# Mutating a minibinder against a bacterial oxidoreductase

The target was a bacterial oxidoreductase, or possibly one domain of it.

Target sequence: MDLPDIYEFHGDWTTYVEELYEIYLETIVNDKTLKFENLPIRTRFKPMTDGKGYGFWHIISDGEEEDERDIDFRRCERLPWVHYCIKNAKQPPAPISWWKNKRGSKTHIVILNEDNGFVIILEERKDYYLLKTAYVARSRRLKDLKKERDKYWGL

The binding site consisted mostly of loops, one strongly acidic, alongside aromatic side chains from neighboring helices. The 67-residue binder met it with an N-terminal loop and two helices.

Starting binder: QDDLNSDDLSSETERRIFRRFKYSALRESFRWYSRQIRKVLDSGSGDLEELEKLARQFIEQVEEILQ

All structures were computed, and each outcome describes a predicted shift in binding rather than a measurement. Every mutation was in the binder, and each variant was built from and compared with the best design so far.

## Asp2→Ser and Arg20→Pro

Asp2→Ser with Arg20→Pro was predicted to destabilize the complex. Binder Asp2, in the loop, lost its salt bridge to target Arg125. In the first helix, Arg20 had paired with target Asp70 and hydrogen-bonded to the acidic loop's backbone. Proline, which can do neither and tends to disrupt helices, lay against target Trp57, Ser61 and Ile71 in a shifted pose.

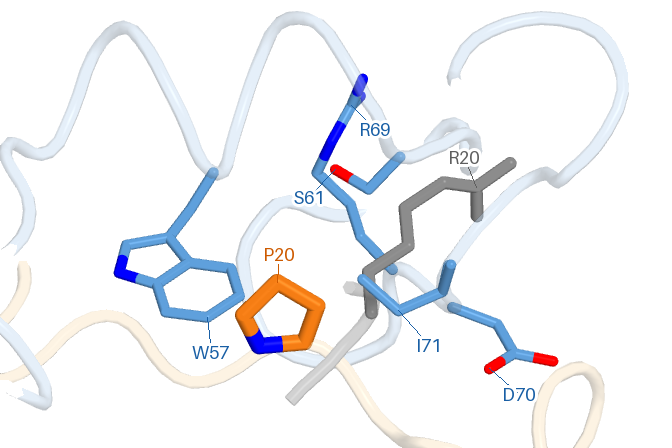
Arg20→Pro near target Trp57, Asp70 and Ile71, with the old binder overlaid on the new pose, the old side chain gray, the new orange and target residues blue. Each close-up shows one of several predicted models, with close polar atoms joined by dashes; the description keeps to bonds found in a majority of the models.

## Asp2→Met and Arg20→Gln

The predicted complex was less stable with Asp2→Met and Arg20→Gln. Methionine found no lasting partner, glutamine only brushed the acidic loop, and the binder moved. Glutamine suits helices, so the lost salt bridges were a likelier cause than helix damage.

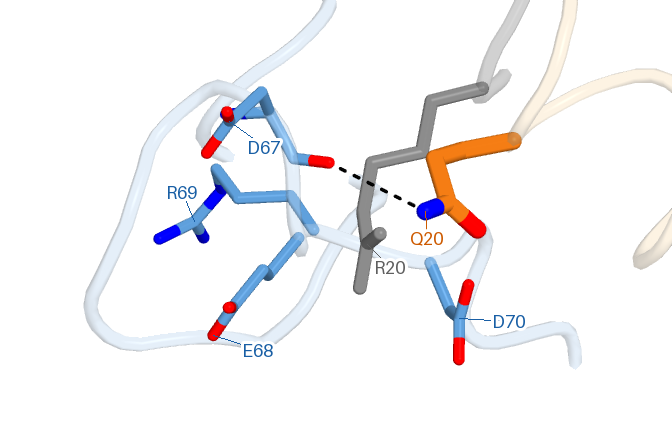
Arg20→Gln beside target Asp67, Glu68, Arg69 and Asp70.

## Asp2→Glu and Ser6→Ala

Asp2→Glu with Ser6→Ala left predicted stability about unchanged, and neither was kept. Glutamate preserved the bridge to target Arg125 and added hydrogen bonds to Thr43 and Tyr128, while binder Ser6 had little contact to lose. Losses elsewhere, including binder Arg27's bridge to target Asp70, may have offset the gains.

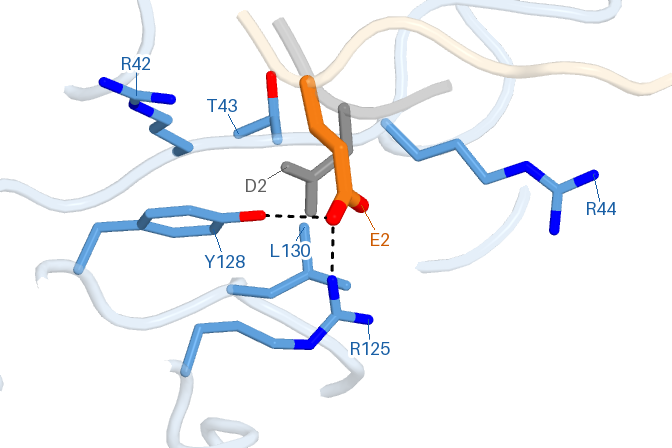
Asp2→Glu among target Thr43, Arg125 and Tyr128.

## Leu4→Met and Arg20→Leu

Together, Leu4→Met and Arg20→Leu were predicted to destabilize the complex greatly. Binder position 4 had hardly engaged the target. Leu20 still rested on target Glu68 but made none of arginine's polar bonds, suggesting that packing alone was insufficient there.

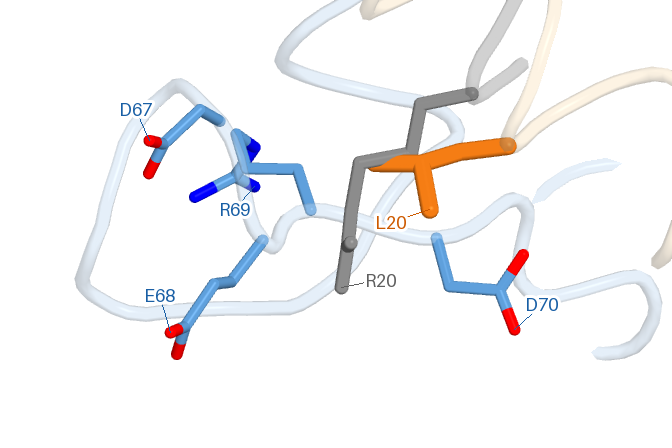
Arg20→Leu beside target Glu68 and Asp70.

## Glu14→Leu and Trp32→Tyr

Glu14→Leu with Trp32→Tyr was predicted to stabilize the complex, and this variant became the best design so far. Both positions lay in the first helix. Glu14 had only grazed the target, whereas leucine met the nonpolar ring of target Pro47. Tyrosine kept tryptophan's packing against target Phe9, His10 and Gly11 and added a hydrogen bond to the His10 backbone. Either mutation could have supplied the gain.

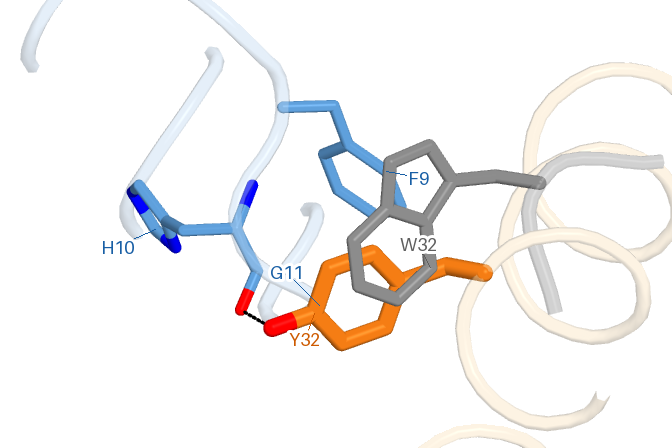
Trp32→Tyr against target Phe9, His10 and Gly11.

## Arg16→Glu and Arg20→Lys

A large predicted destabilization followed Arg16→Glu and Arg20→Lys. The first removed a salt bridge to target Asp67 and put negative charge near the acidic loop. Lysine, though still positive, traded the bridge to target Asp70 for a hydrogen bond to the Asp67 backbone.

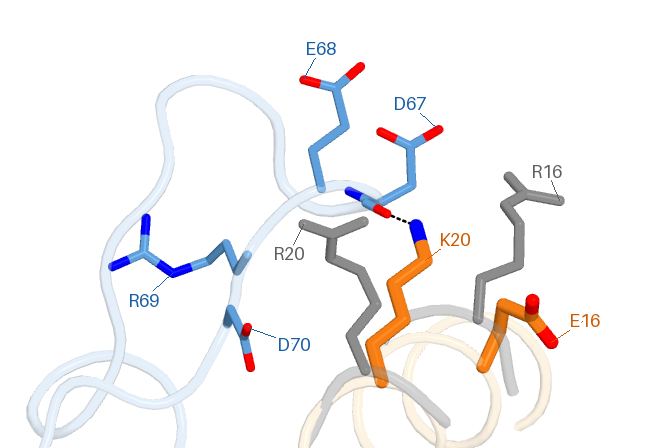
Arg20→Lys and Arg16→Glu facing target Asp67 through Asp70.

## Arg20→Gln and Tyr32→Leu

Combining Arg20→Gln and Tyr32→Leu was predicted to destabilize the complex sharply. Glutamine reached target Asp70 with a hydrogen bond in place of a salt bridge. Leucine retained contact with target Phe9 but lost His10 and Gly11, which a broad aromatic ring seemed better able to cover.

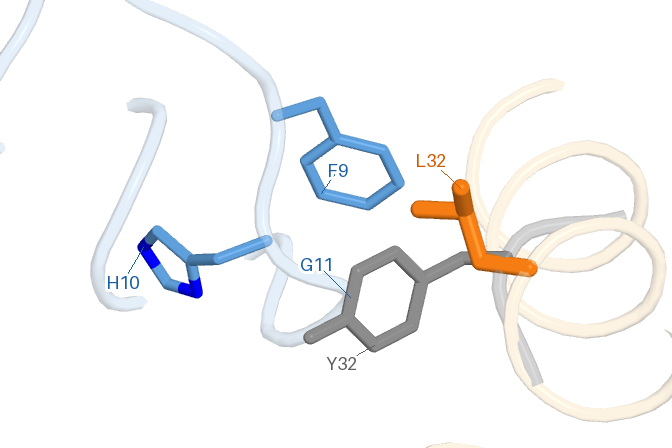
Tyr32→Leu beside target Phe9, His10 and Gly11.

## Asp2→Glu and Ser29→Tyr

With Asp2→Glu and Ser29→Tyr, the modelled complex was much less stable. Both positions had been making only glancing contact. Glutamate now paired with target Arg125, and tyrosine reached target Phe9, Gly11 and Trp13, but the binder shifted and its Leu9 left target Pro47 and Tyr54. Since Asp2→Glu had been tolerated earlier, the bulky tyrosine was the likelier cause.

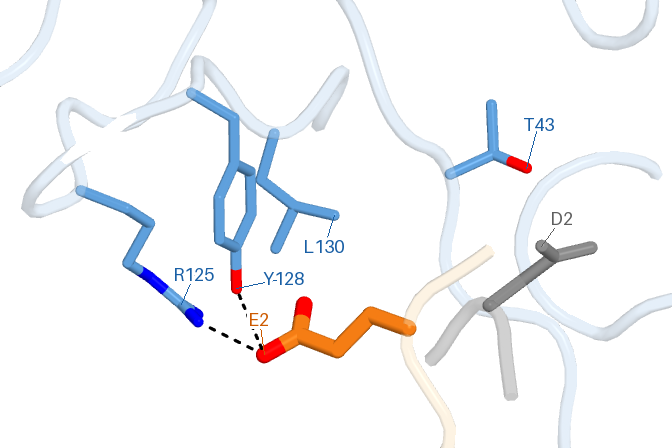
Asp2→Glu near target Thr43, Arg125 and Tyr128, with the old binder overlaid on the new pose.

## Glu28→Leu and Glu64→Lys

Glu28→Leu with Glu64→Lys was predicted to be roughly neutral and was not retained. Leucine exchanged a salt bridge to target Arg74 for packing against Trp13. In the second helix, lysine turned a like-charge encounter with target Asp12 into a salt bridge. Gains and losses may have cancelled.

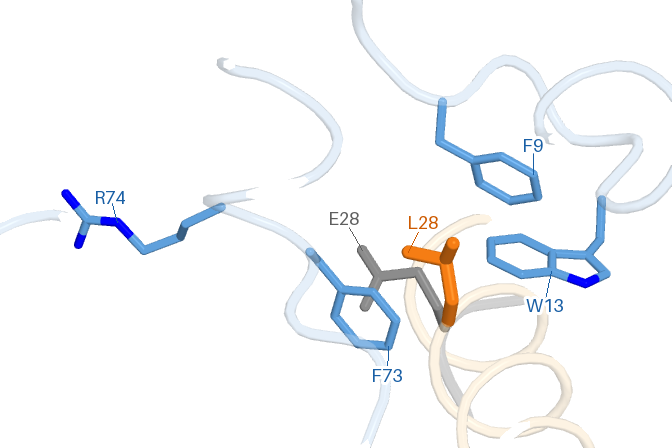
Glu28→Leu among target Phe9, Trp13, Phe73 and Arg74.

## Glu28→Leu and Tyr32→Lys

Pairing Glu28→Leu with Tyr32→Lys was predicted to destabilize the complex severely. The binder could not be placed reliably, so new contacts could not be read. Because Glu28→Leu had appeared in a neutral variant, suspicion fell on removing the ring that covered target Phe9 through Gly11.

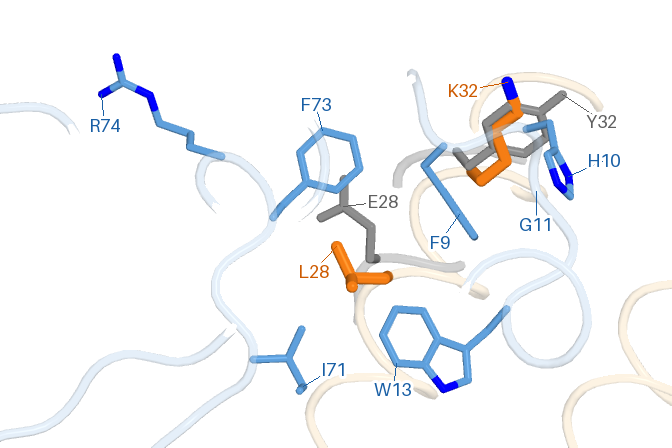
Tyr32→Lys and Glu28→Leu with target Phe9, His10, Gly11 and Phe73.

## Asp3→Met and Leu4→Glu

Predicted stability hardly moved with Asp3→Met and Leu4→Glu, which were dropped. Previously unengaged, position 3 now skimmed target Arg44, while position 4 lost its packing against target Phe45. That contact apparently mattered little.

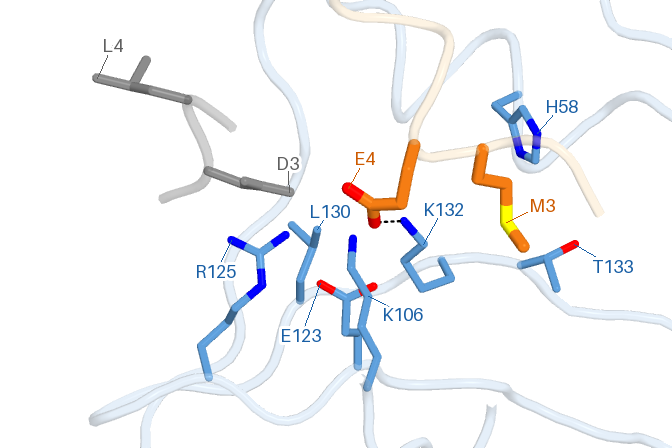
Asp3→Met and Leu4→Glu with target Arg125, Leu130 and Lys132, the old binder overlaid on the new pose.

## Asn5→Glu and Arg20→Lys

Asn5→Glu plus Arg20→Lys was predicted to destabilize the complex. Binder position 5 had little contact before or after. Lysine formed its salt bridge with target Glu68 instead of Asp70, and the pose moved. Arginine's longer reach and branched hydrogen-bonding group may therefore have mattered beyond its charge.

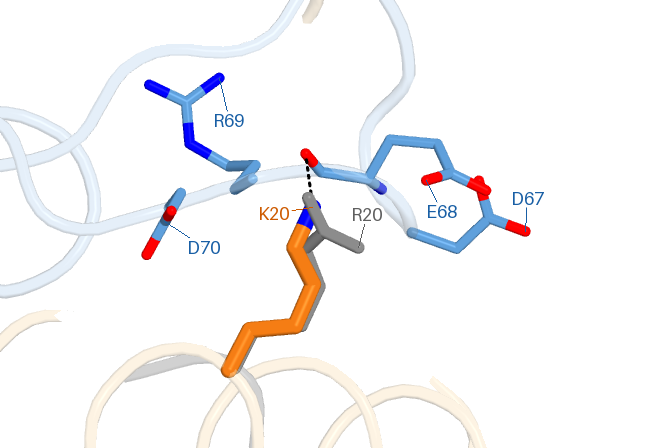
Arg20→Lys beside target Glu68 and Asp70.

## Phe21→Arg and Ser29→Thr

Phe21→Arg and Ser29→Thr brought a predicted stabilization, and both entered the best design so far. Phenylalanine had packed against several target residues, including Trp57 and Ile71. In a shifted pose, arginine kept those two contacts and added a hydrogen bond to target Thr49 and a salt bridge to Asp50. Its hydrocarbon stem and charged tip plausibly suited this mixed surface. Threonine, like serine, made scant contact, although the two mutations were not tested separately.

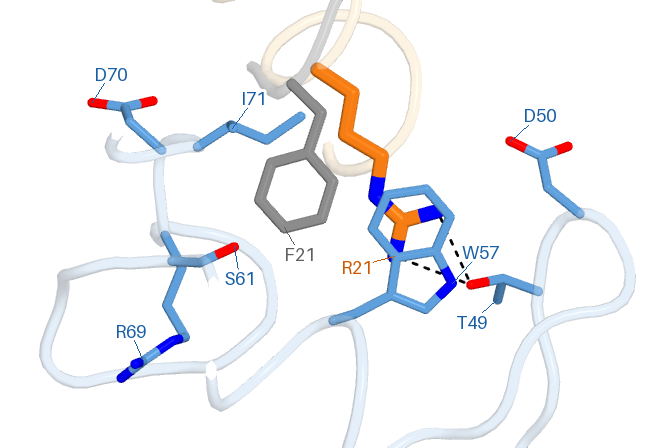
Phe21→Arg among target Thr49, Asp50, Trp57 and Ile71.

## Arg21→Leu and Glu64→Ile

Arg21→Leu with Glu64→Ile was predicted to destabilize the complex strongly. Leucine still met target Trp57 and Ile71 but could not bond to Thr49 or Asp50. Isoleucine largely lost glutamate's contact with target Thr14, and the binder shifted. Either loss could have contributed.

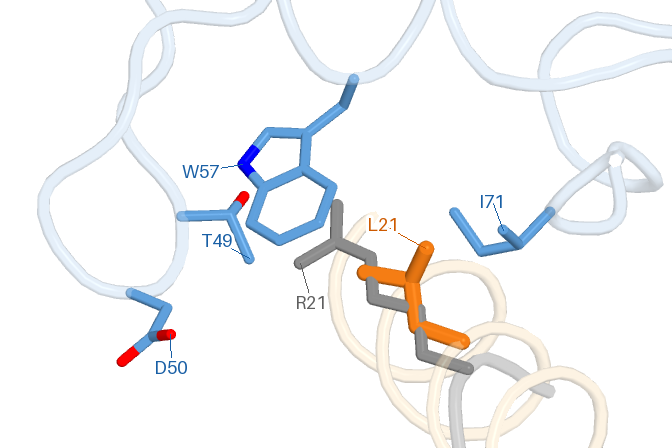
Arg21→Leu near target Thr49, Asp50, Trp57 and Ile71.

## Leu4→Lys and Tyr32→Trp

Leu4→Lys and Tyr32→Trp made little predicted difference and were not kept. Lysine gave up leucine's contact with target Lys46. Tryptophan covered the same patch as tyrosine, bonding to the backbone of target Phe9 instead of His10, so either ring seemed acceptable.

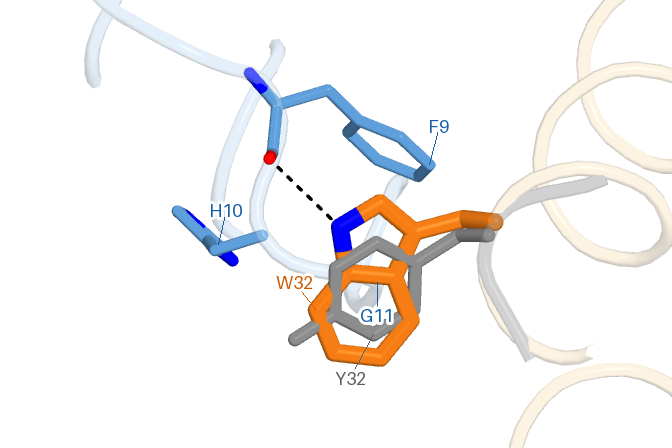
Tyr32→Trp against target Phe9, His10 and Gly11.

## Glu50→Lys and Gln61→Asn

The second-helix mutations Glu50→Lys and Gln61→Asn left the modelled complex about as stable and were set aside. Binder position 50 had no lasting target contact either way. Asparagine maintained glutamine's packing against target Gly11 and Asp12. Binder Arg21 lost its bridge to target Asp50, suggesting that this bond alone was not decisive.

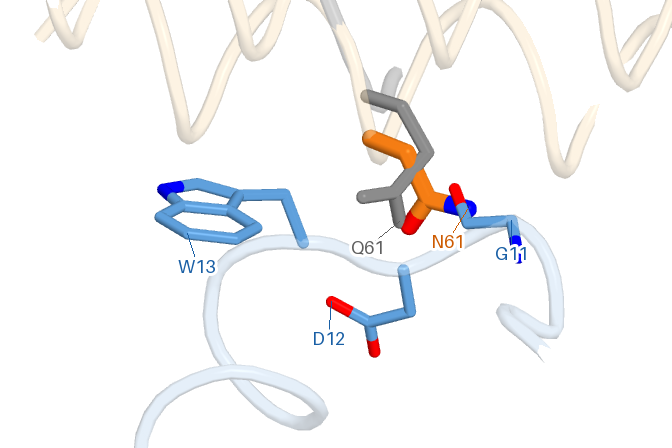
Gln61→Asn beside target Gly11, Asp12 and Trp13.

## Asp3→Glu and Tyr32→Leu

For Asp3→Glu with Tyr32→Leu, the prediction was a large destabilization, and no dependable pose emerged. Binder Asp3 had paired with target Arg44, but glutamate conserved its charge, making the missing aromatic ring the likelier explanation.

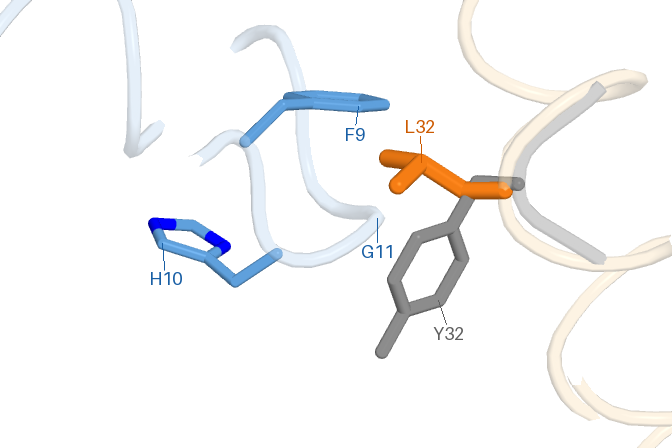
Tyr32→Leu near target Phe9, His10 and Gly11, with the variant overlaid on the earlier design's pose.

## Leu9→Phe and Arg20→Trp

Leu9→Phe with Arg20→Trp was predicted to destabilize the complex greatly. Phenylalanine lost leucine's contact with target Pro47, and tryptophan merely skirted the acidic loop, without the bridge to target Asp70. As the pose moved, binder Arg21 also lost its polar bonds.

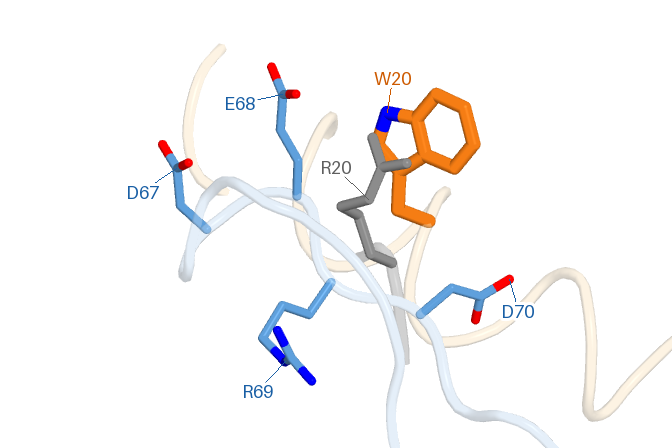
Arg20→Trp beside target Glu68, Arg69 and Asp70.

## Leu4→Lys and Asn5→Thr

No clear change in stability was predicted for Leu4→Lys with Asn5→Thr, and neither was carried forward. Both positions lost contact with target Lys46, including asparagine's hydrogen bond, again suggesting that this stretch contributed little.

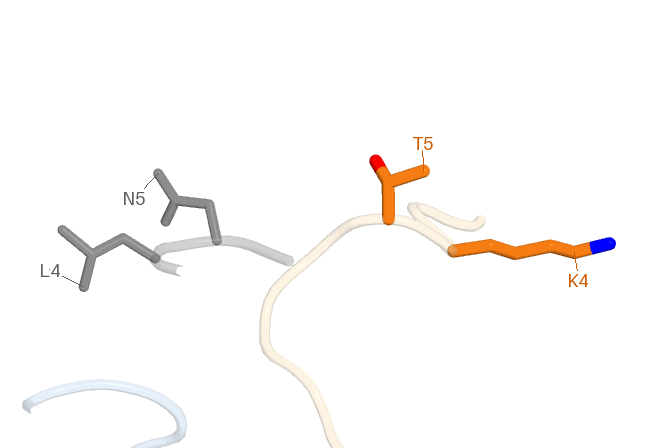
Leu4→Lys and Asn5→Thr, with the old binder overlaid on the new pose and no target residue near enough to draw.

## The design with Glu14→Leu, Phe21→Arg, Ser29→Thr and Trp32→Tyr

The best design overall carried these four mutations. Its interface was modelled with confidence, and its complex was predicted to be far more stable than the starting one.

Final binder: QDDLNSDDLSSETLRRIFRRRKYSALRETFRYYSRQIRKVLDSGSGDLEELEKLARQFIEQVEEILQ

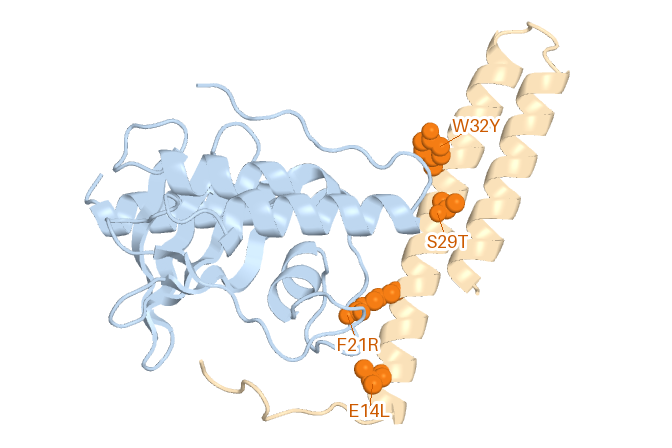
The whole final complex, with the target pale blue, the binder pale orange and side chains that differ from the start as orange spheres.

The predictions favored an interface carried by the binder's first helix, although paired mutations made each position's role an inference. They favored arginine at position 20, facing target Asp70, with Arg16 retained beside target Asp67. Position 21 did best as arginine, combining packing against target Trp57 and Ile71 with polar bonds. Position 32 called for tyrosine or tryptophan over target Phe9 through Gly11. Leu14 and Thr29 accompanied gains but made little contact in the final model, and binder positions 3 to 6 appeared tolerant.

The predictions disfavored every variant that replaced binder Arg20, even with lysine. They also argued against glutamate at position 16, leucine at 21, a bulky tyrosine at 29, and leucine or lysine in place of the aromatic ring at 32.